# Fitting a nanobody to an Elstera aldolase

The binder covers a largely helical surface where acidic and basic side chains lie among hydrophobic ones. This surface belongs to an aldolase from Elstera, and the sequence may represent just one domain.

Target: MTKFEDRERAFEAHFALEQDQLFRAMVRRDKLFGLWAAERMGLPAAEADMYAKGLIDYDIEHPGDEDILERVADDLAARGVHADLPQLRVELDRLHAVAKSEILGQQA

Starting nanobody: QVQLQESGGGLVQPGGSLRLSCAASGSTDSILAMGWYRQPPGKQREWVATIVDGHPTKYADSVKGRFAISRDNAKNTVYLQMNDLKPEDTAVYYCNADTILGPSWGQGTQVTVSS

Here is the predicted structure of the unmutated complex.
Amino acid sequence: MTKFEDRERAFEAHFALEQDQLFRAMVRRDKLFGLWAAERMGLPAAEADMYAKGLIDYDIEHPGDEDILERVADDLAARGVHADLPQLRVELDRLHAVAKSEILGQQA
Amino acid sequence: QVQLQESGGGLVQPGGSLRLSCAASGSTDSILAMGWYRQPPGKQREWVATIVDGHPTKYADSVKGRFAISRDNAKNTVYLQMNDLKPEDTAVYYCNADTILGPSWGQGTQVTVSS
């Protein structure tokens, strides 16, 4: 195995790890966002966990941030909670950064 | 808190098979994802496979078609079935659980593929 072939293998392994980390960060972000939204809806702990799990399933089946934001806005509105889409996007982005940081920290 | 305990590692000839187990205990309801990583001798830890309930399993290209990850939710146990093992698969294999409070790692189990 040459030095070049060793470096190429290492790069491919890092790329695969990064793709898995992005997937895990999305799952974690959706859990955090679902729990945050459930708190605003006043859901008890068991219902909050169920809501957040359902949001994870929804996002994976419907890729794209717009779909998850619209789902949560609709759910909040159904509970009579004011849902400002710009504020929801700020919170989702904040939780995405938190989730990415937590996932990437596992590799240290 | 989630605790992970791996088992099933050992010495096997090229072309052979092993099944790794990772039993989770504690706050297992907090688990978001589980997976397997490996650290070959003198190299950095590599991702192997990931399982999230209700979704297709994911694999590194180097093991695709040879390894299968599965989960028994009743036992809170994740398995890694490793077939057609090659010397390059020699590594310490680690189980990982991603939880809302942070990651949890097993102690690792040695897999050695040698004649």

All structures and effects on binding here are computed predictions, presumably reasonable but not measured. Numbering is sequential along each chain, not by an antibody scheme. Each mutant carries replacements in the current lead, the best binder so far, initially the starting nanobody.

## 1. His55 to Ser

In CDR2, His55 hydrogen-bonds to target Asp57 and rests against target Ile60. Is Ser predicted to strengthen or weaken the complex?

Result: Weaken it greatly, leaving no reliable binding position. Serine may be too short to keep this loop in contact.

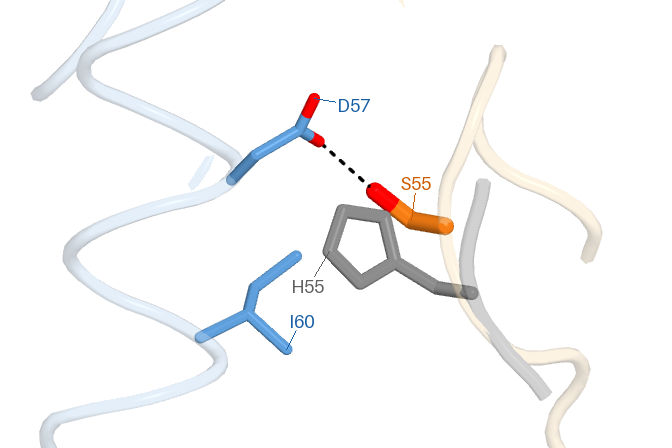
His55 to Ser near target Asp57 and Ile60, with the old side chain gray, the new one orange and target residues blue. Here and below, any dashes link polar atoms that lie close in one sampled model; only those that persist from model to model count as bonds in the text.

## 2. Asp98 to Val, Pro103 to His

In CDR3, Asp98 forms a salt bridge with target Arg28, and Pro103 touches target Gln106. Are these replacements bad news for predicted binding?

Result: Yes, very bad news, and the mutant's placement is uncertain. Valine cannot form the bridge, though either replacement could be responsible.

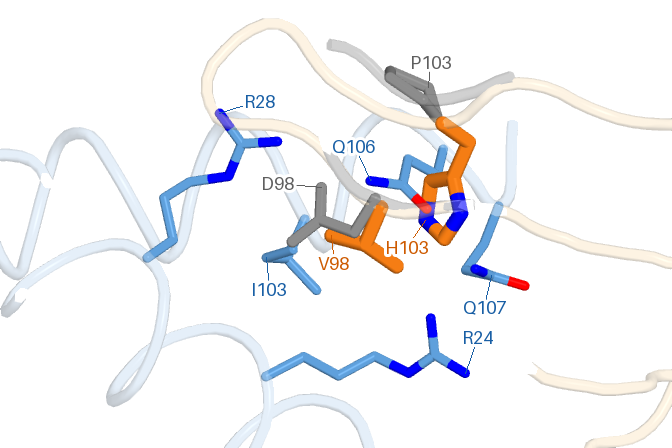
Asp98 to Val and Pro103 to His, with target Arg28 and Gln106.

## 3. Gly35 to Asn, Gly102 to Tyr

Gly35 in CDR1 grazes target Arg24, and Gly102 in CDR3 grazes target Arg28. Is this mutant expected to bind worse than the current lead?

Result: Yes, far worse, with no convincing fit. Added side chains may crowd the arginines or restrict the binder's backbone.

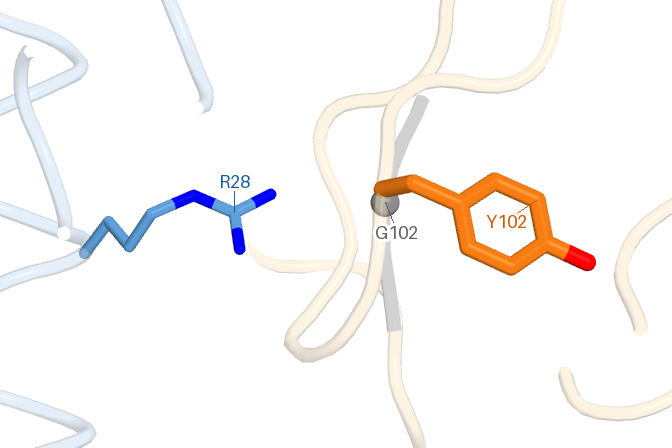
Gly102 to Tyr, with target Arg28.

## 4. Val52 to Ile, His55 to Met

In CDR2, Val52 lies against target Phe23, while His55 meets target Asp57 and Ile60. In predicted binding, is this mutant an improvement or a regression?

Result: A large regression, without a dependable complex. Isoleucine's extra bulk or the loss of histidine's hydrogen bond could be the cause.

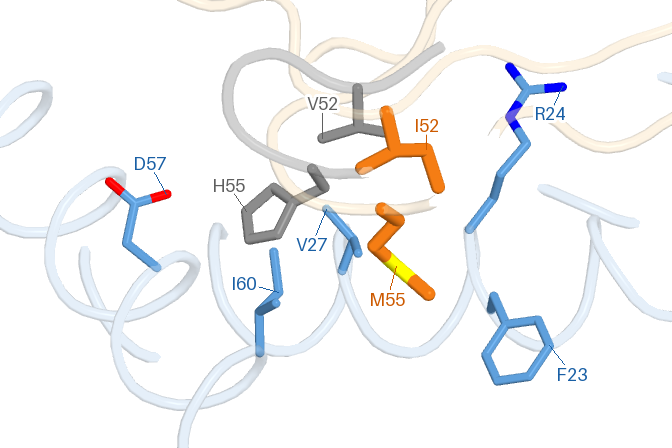
Val52 to Ile and His55 to Met, with target Phe23, Asp57 and Ile60.

## 5. Asn96 to Tyr

Asn96 in CDR3 hydrogen-bonds to target Arg24. Does Tyr strengthen or weaken the modelled complex?

Result: Weakens it severely, and no clear arrangement emerges. The large ring probably cannot reproduce the small amide's hydrogen bond.

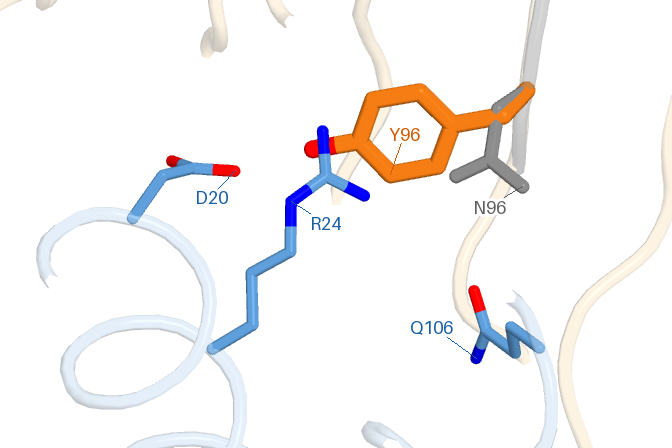
Asn96 to Tyr, with target Asp20 and Arg24.

## 6. Thr50 to Tyr, Thr99 to Trp

Thr50 in CDR2 hydrogen-bonds to target Asp20 and Arg24; Thr99 in CDR3 makes a backbone hydrogen bond with target Arg28. Do these aromatics spell bad news for predicted binding?

Result: Yes, very bad news, with the binder's position in doubt. Either ring could disrupt close polar contacts.

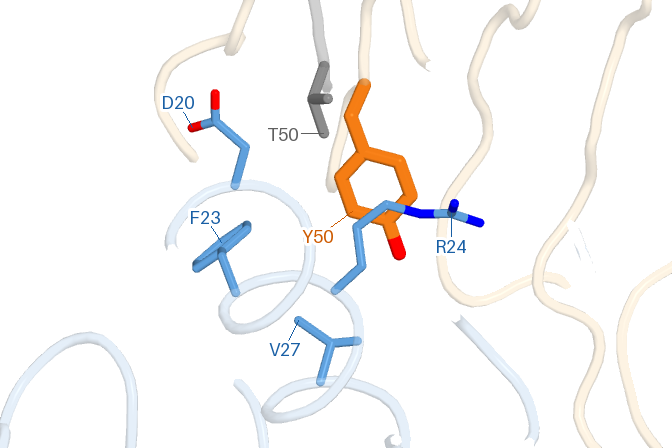
Thr50 to Tyr, with target Asp20, Phe23 and Arg24.

## 7. Pro56 to Tyr, Ile100 to Met

Pro56 in CDR2 has no lasting target contact. Ile100 in CDR3 touches target Lys31, Leu32 and Leu35 and makes a backbone hydrogen bond with target Arg28. Is this mutant predicted to bind worse than the current lead?

Result: No, better, and both replacements carry forward. Tyr56 lies along target Asp57, Ile60 and Glu61, hydrogen-bonding to the glutamate, while Met100 keeps only target Lys31 and Leu32. Binder His55 loses its contacts, binder Val52 reaches target Val27, and binder Asp53 approaches the like-charged target Asp57. Tyrosine's broad ring and hydroxyl plausibly suit this mixed patch, but neither replacement is tested alone.

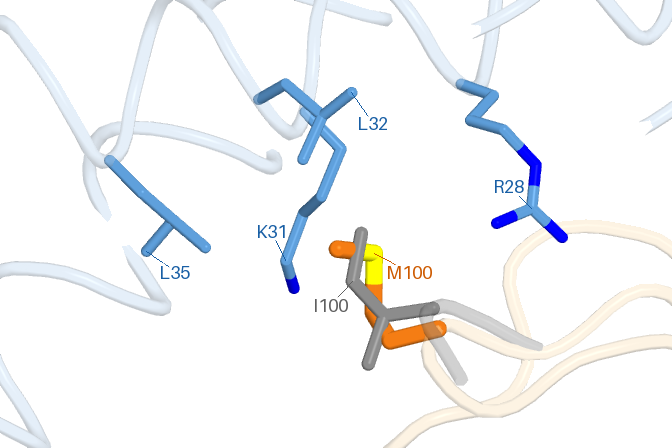
Ile100 to Met, with target Arg28, Lys31, Leu32 and Leu35.

## 8. Thr50 to Ala, Asp98 to Pro

Thr50 bonds to target Asp20 and Arg24 and now touches target Phe23; Asp98 pairs with target Arg28. Does computed binding improve or regress?

Result: It regresses sharply, with no trustworthy placement. Losing the hydroxyl, the negative charge or both probably matters.

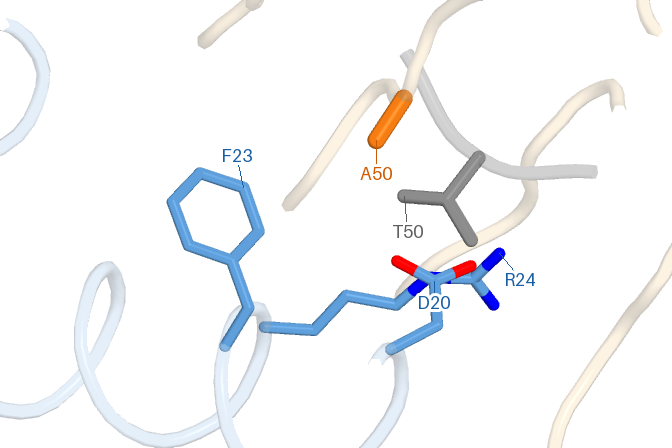
Thr50 to Ala, with target Asp20, Phe23 and Arg24.

## 9. Asp98 to Glu

Asp98 forms the salt bridge to target Arg28. Does Glu strengthen or weaken the predicted complex?

Result: Weakens it greatly, leaving the fit unresolved. Glutamate keeps the charge but is one carbon longer, suggesting that precise reach matters here.

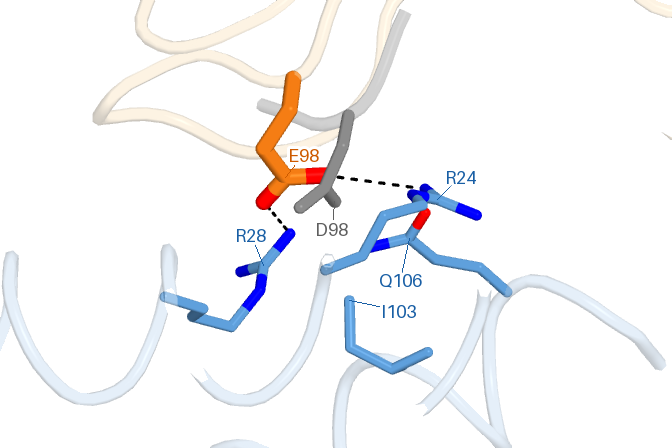
Asp98 to Glu, with target Arg24 and Arg28.

## 10. Leu32 to Val, Lys58 to Tyr

Binder Leu32 in CDR1 leans against target Arg28 and Lys31, and Lys58 in CDR2 against target Phe23. Is this pair bad news for expected binding?

Result: Yes, very bad news, and no definite complex emerges. Valine may fall short of leucine's reach, or tyrosine may fit less easily than flexible lysine.

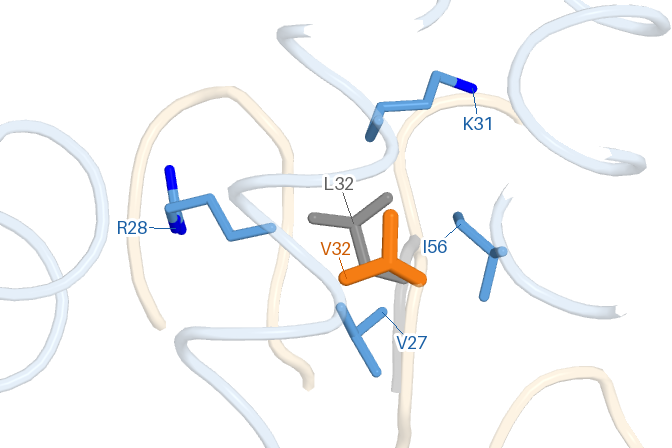
Binder Leu32 to Val, with target Arg28 and Lys31.

## 11. Leu32 to Tyr, Tyr56 to Glu

Binder Leu32 touches target Arg28 and Lys31; Tyr56 covers target Asp57, Ile60 and Glu61. Is modelled binding worse than the current lead's?

Result: Yes, much worse, with no settled orientation. The acidic patch may repel glutamate, and tyrosine may be too bulky at position 32.

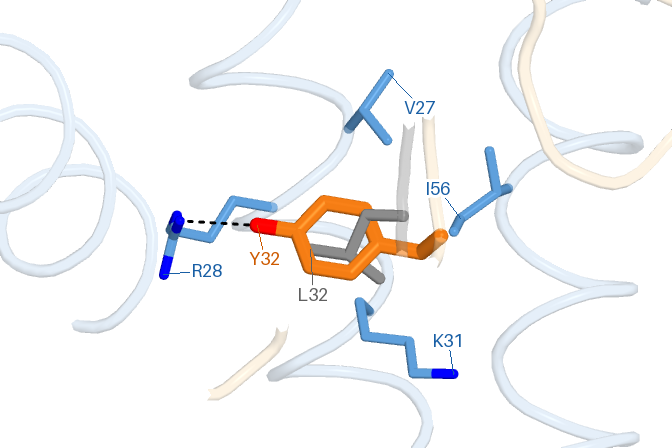
Binder Leu32 to Tyr, with target Arg28 and Lys31.

## 12. Leu32 to Trp, Asp98 to Lys

Binder Leu32 and Asp98 both meet target Arg28, and the leucine also touches target Lys31. For predicted binding, is this an improvement or a regression?

Result: A large regression, and the binder sits differently. Trp32 meets target Leu22, Phe23 and Met26; Lys98 touches target Ile60 and hydrogen-bonds to the backbone of target Asp59, His62 and Pro63. Charge reversal or added bulk probably disfavors the earlier arrangement.

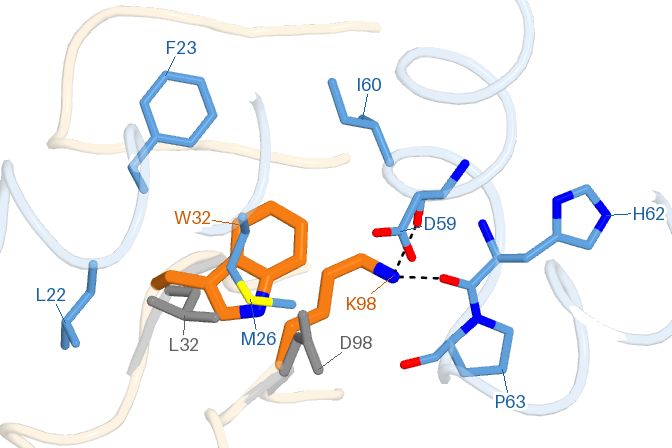
Binder Leu32 to Trp and Asp98 to Lys, with target Phe23, Met26, Asp59 and Ile60.

## 13. Gly35 to Gln, Thr50 to Arg

Gly35 brushes target Arg24, while Thr50 engages target Asp20, Phe23 and Arg24. Do these replacements strengthen or weaken the computed complex?

Result: They weaken it severely, and the binder cannot be reliably placed. Long side chains may lack room around target Arg24.

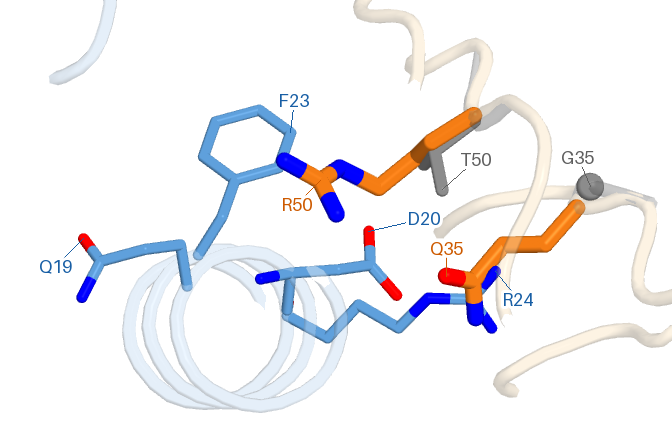
Gly35 to Gln and Thr50 to Arg, with target Asp20, Phe23 and Arg24.

## 14. Lys58 to Arg

Lys58 lies against target Phe23. Is Arg bad news for predicted binding?

Result: No, it is good news, and this mutant becomes the current lead. Arg58 touches the same residue, so the contacts do not explain the gain. Its flat guanidinium group may suit the aromatic ring better.

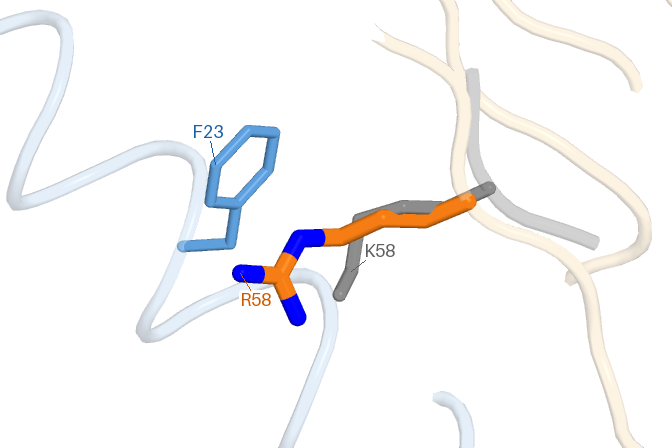
Lys58 to Arg, with target Phe23.

## 15. Leu32 to Val, Leu101 to Arg

Binder Leu32 meets target Arg28 and Lys31; Leu101 in CDR3 has no consistent target partner. Is this mutant expected to bind worse than the current lead?

Result: Yes, far worse. Val32 touches target Lys31 and Ile56, while Arg101 finds no steady partner. The binder shifts, separating its Glu46 from target Ala13 and its Trp47 from target Ala16 and Leu17. Shorter valine may prompt the shift, though the arginine could contribute.

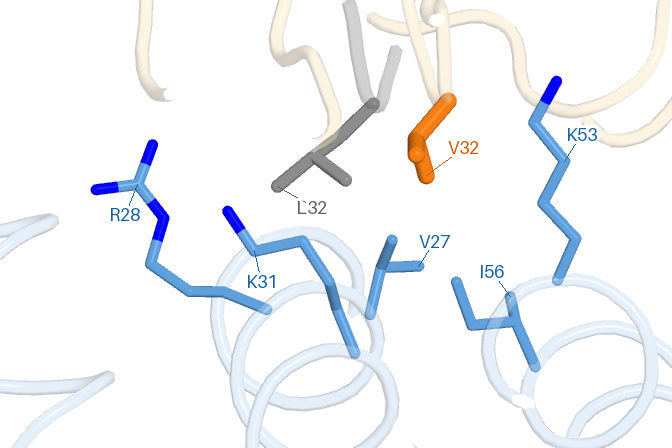
Binder Leu32 to Val, with target Arg28, Lys31 and Ile56.

## 16. Gly35 to Arg, Arg58 to Ala

Gly35 just reaches target Arg24, and Arg58 rests on target Phe23. Does predicted binding improve or regress?

Result: It regresses greatly, with no credible fit. Target Arg24 may crowd or repel the new arginine, and alanine offers the phenylalanine little surface.

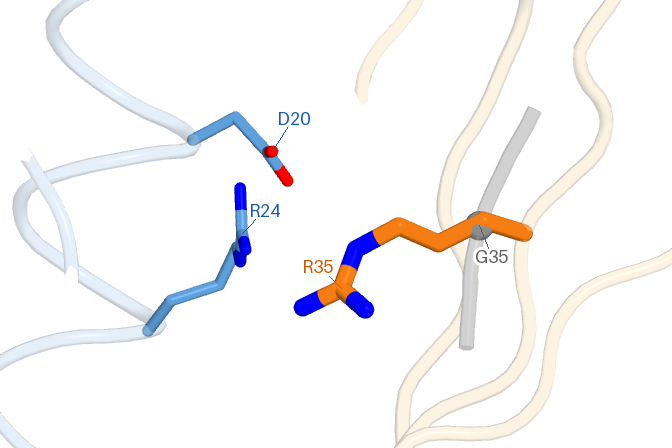
Gly35 to Arg, with target Asp20 and Arg24.

## 17. Asn96 to Tyr

In the current lead, Asn96 still hydrogen-bonds to target Arg24. Does Tyr strengthen or weaken this modelled complex?

Result: Weakens it. Tyr96 touches target Arg24 without the hydrogen bond. Binder Asp98 gains a salt bridge to that arginine, while binder Thr50 parts from target Phe23. The new contacts apparently do not make up for the losses.

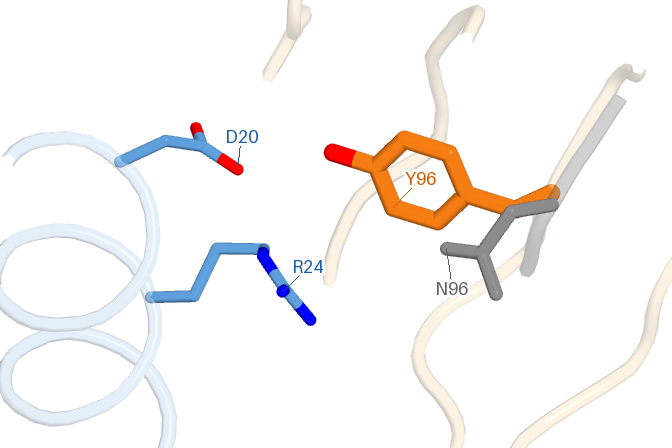
Asn96 to Tyr, with target Asp20 and Arg24.

## 18. Thr28 to Ile, Asp53 to Ser

Thr28 in CDR1 makes no regular target contact, and Asp53 in CDR2 sits near target Asp57. Are these replacements bad news for predicted binding?

Result: No, they are good news, and both are kept. Ser53 hydrogen-bonds to target Asp57, while Ile28 gains no lasting contact. Trading repulsion for a hydrogen bond is the likely reason, although no mutant isolates it.

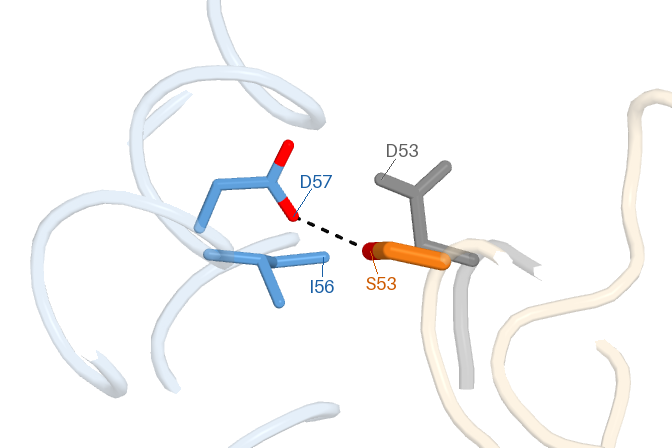
Asp53 to Ser, with target Ile56 and Asp57.

## What this target wants

Mutant 18 is the best overall, predicted to bind far better than the start. It carries Thr28 to Ile, Asp53 to Ser, Pro56 to Tyr, Lys58 to Arg and Ile100 to Met.

Final nanobody: QVQLQESGGGLVQPGGSLRLSCAASGSIDSILAMGWYRQPPGKQREWVATIVSGHYTRYADSVKGRFAISRDNAKNTVYLQMNDLKPEDTAVYYCNADTMLGPSWGQGTQVTVSS

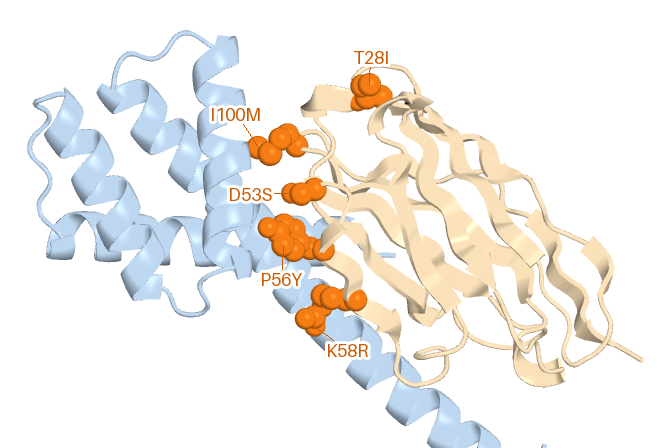
The final complex, with the target pale blue, the binder pale orange and side chains differing from the start as orange spheres.

The predictions favor compact polar side chains at the center: Thr50 for target Asp20 and Arg24, Asn96 for target Arg24, and Asp98 for target Arg28. Around them, binder Leu32, Val52 and Met100 supply hydrophobic contact. The unvaried framework also takes part, with Tyr37 and Trp47 bonding to target Asp20, and Lys43 and Glu46 pairing with target Asp6 and Arg9 respectively.

In CDR2, the favored designs place Arg58 against target Phe23, aromatic Tyr56 across target Ile60 and Glu61, and neutral Ser53 beside target Asp57, though only the arginine is tested alone. The predictions argue against lengthening Asp98 or putting tyrosine at position 96. More tentatively, since the evidence comes from paired replacements, they disfavor enlarging binder Gly35 or Thr50, resizing binder Leu32, and bringing like charges together.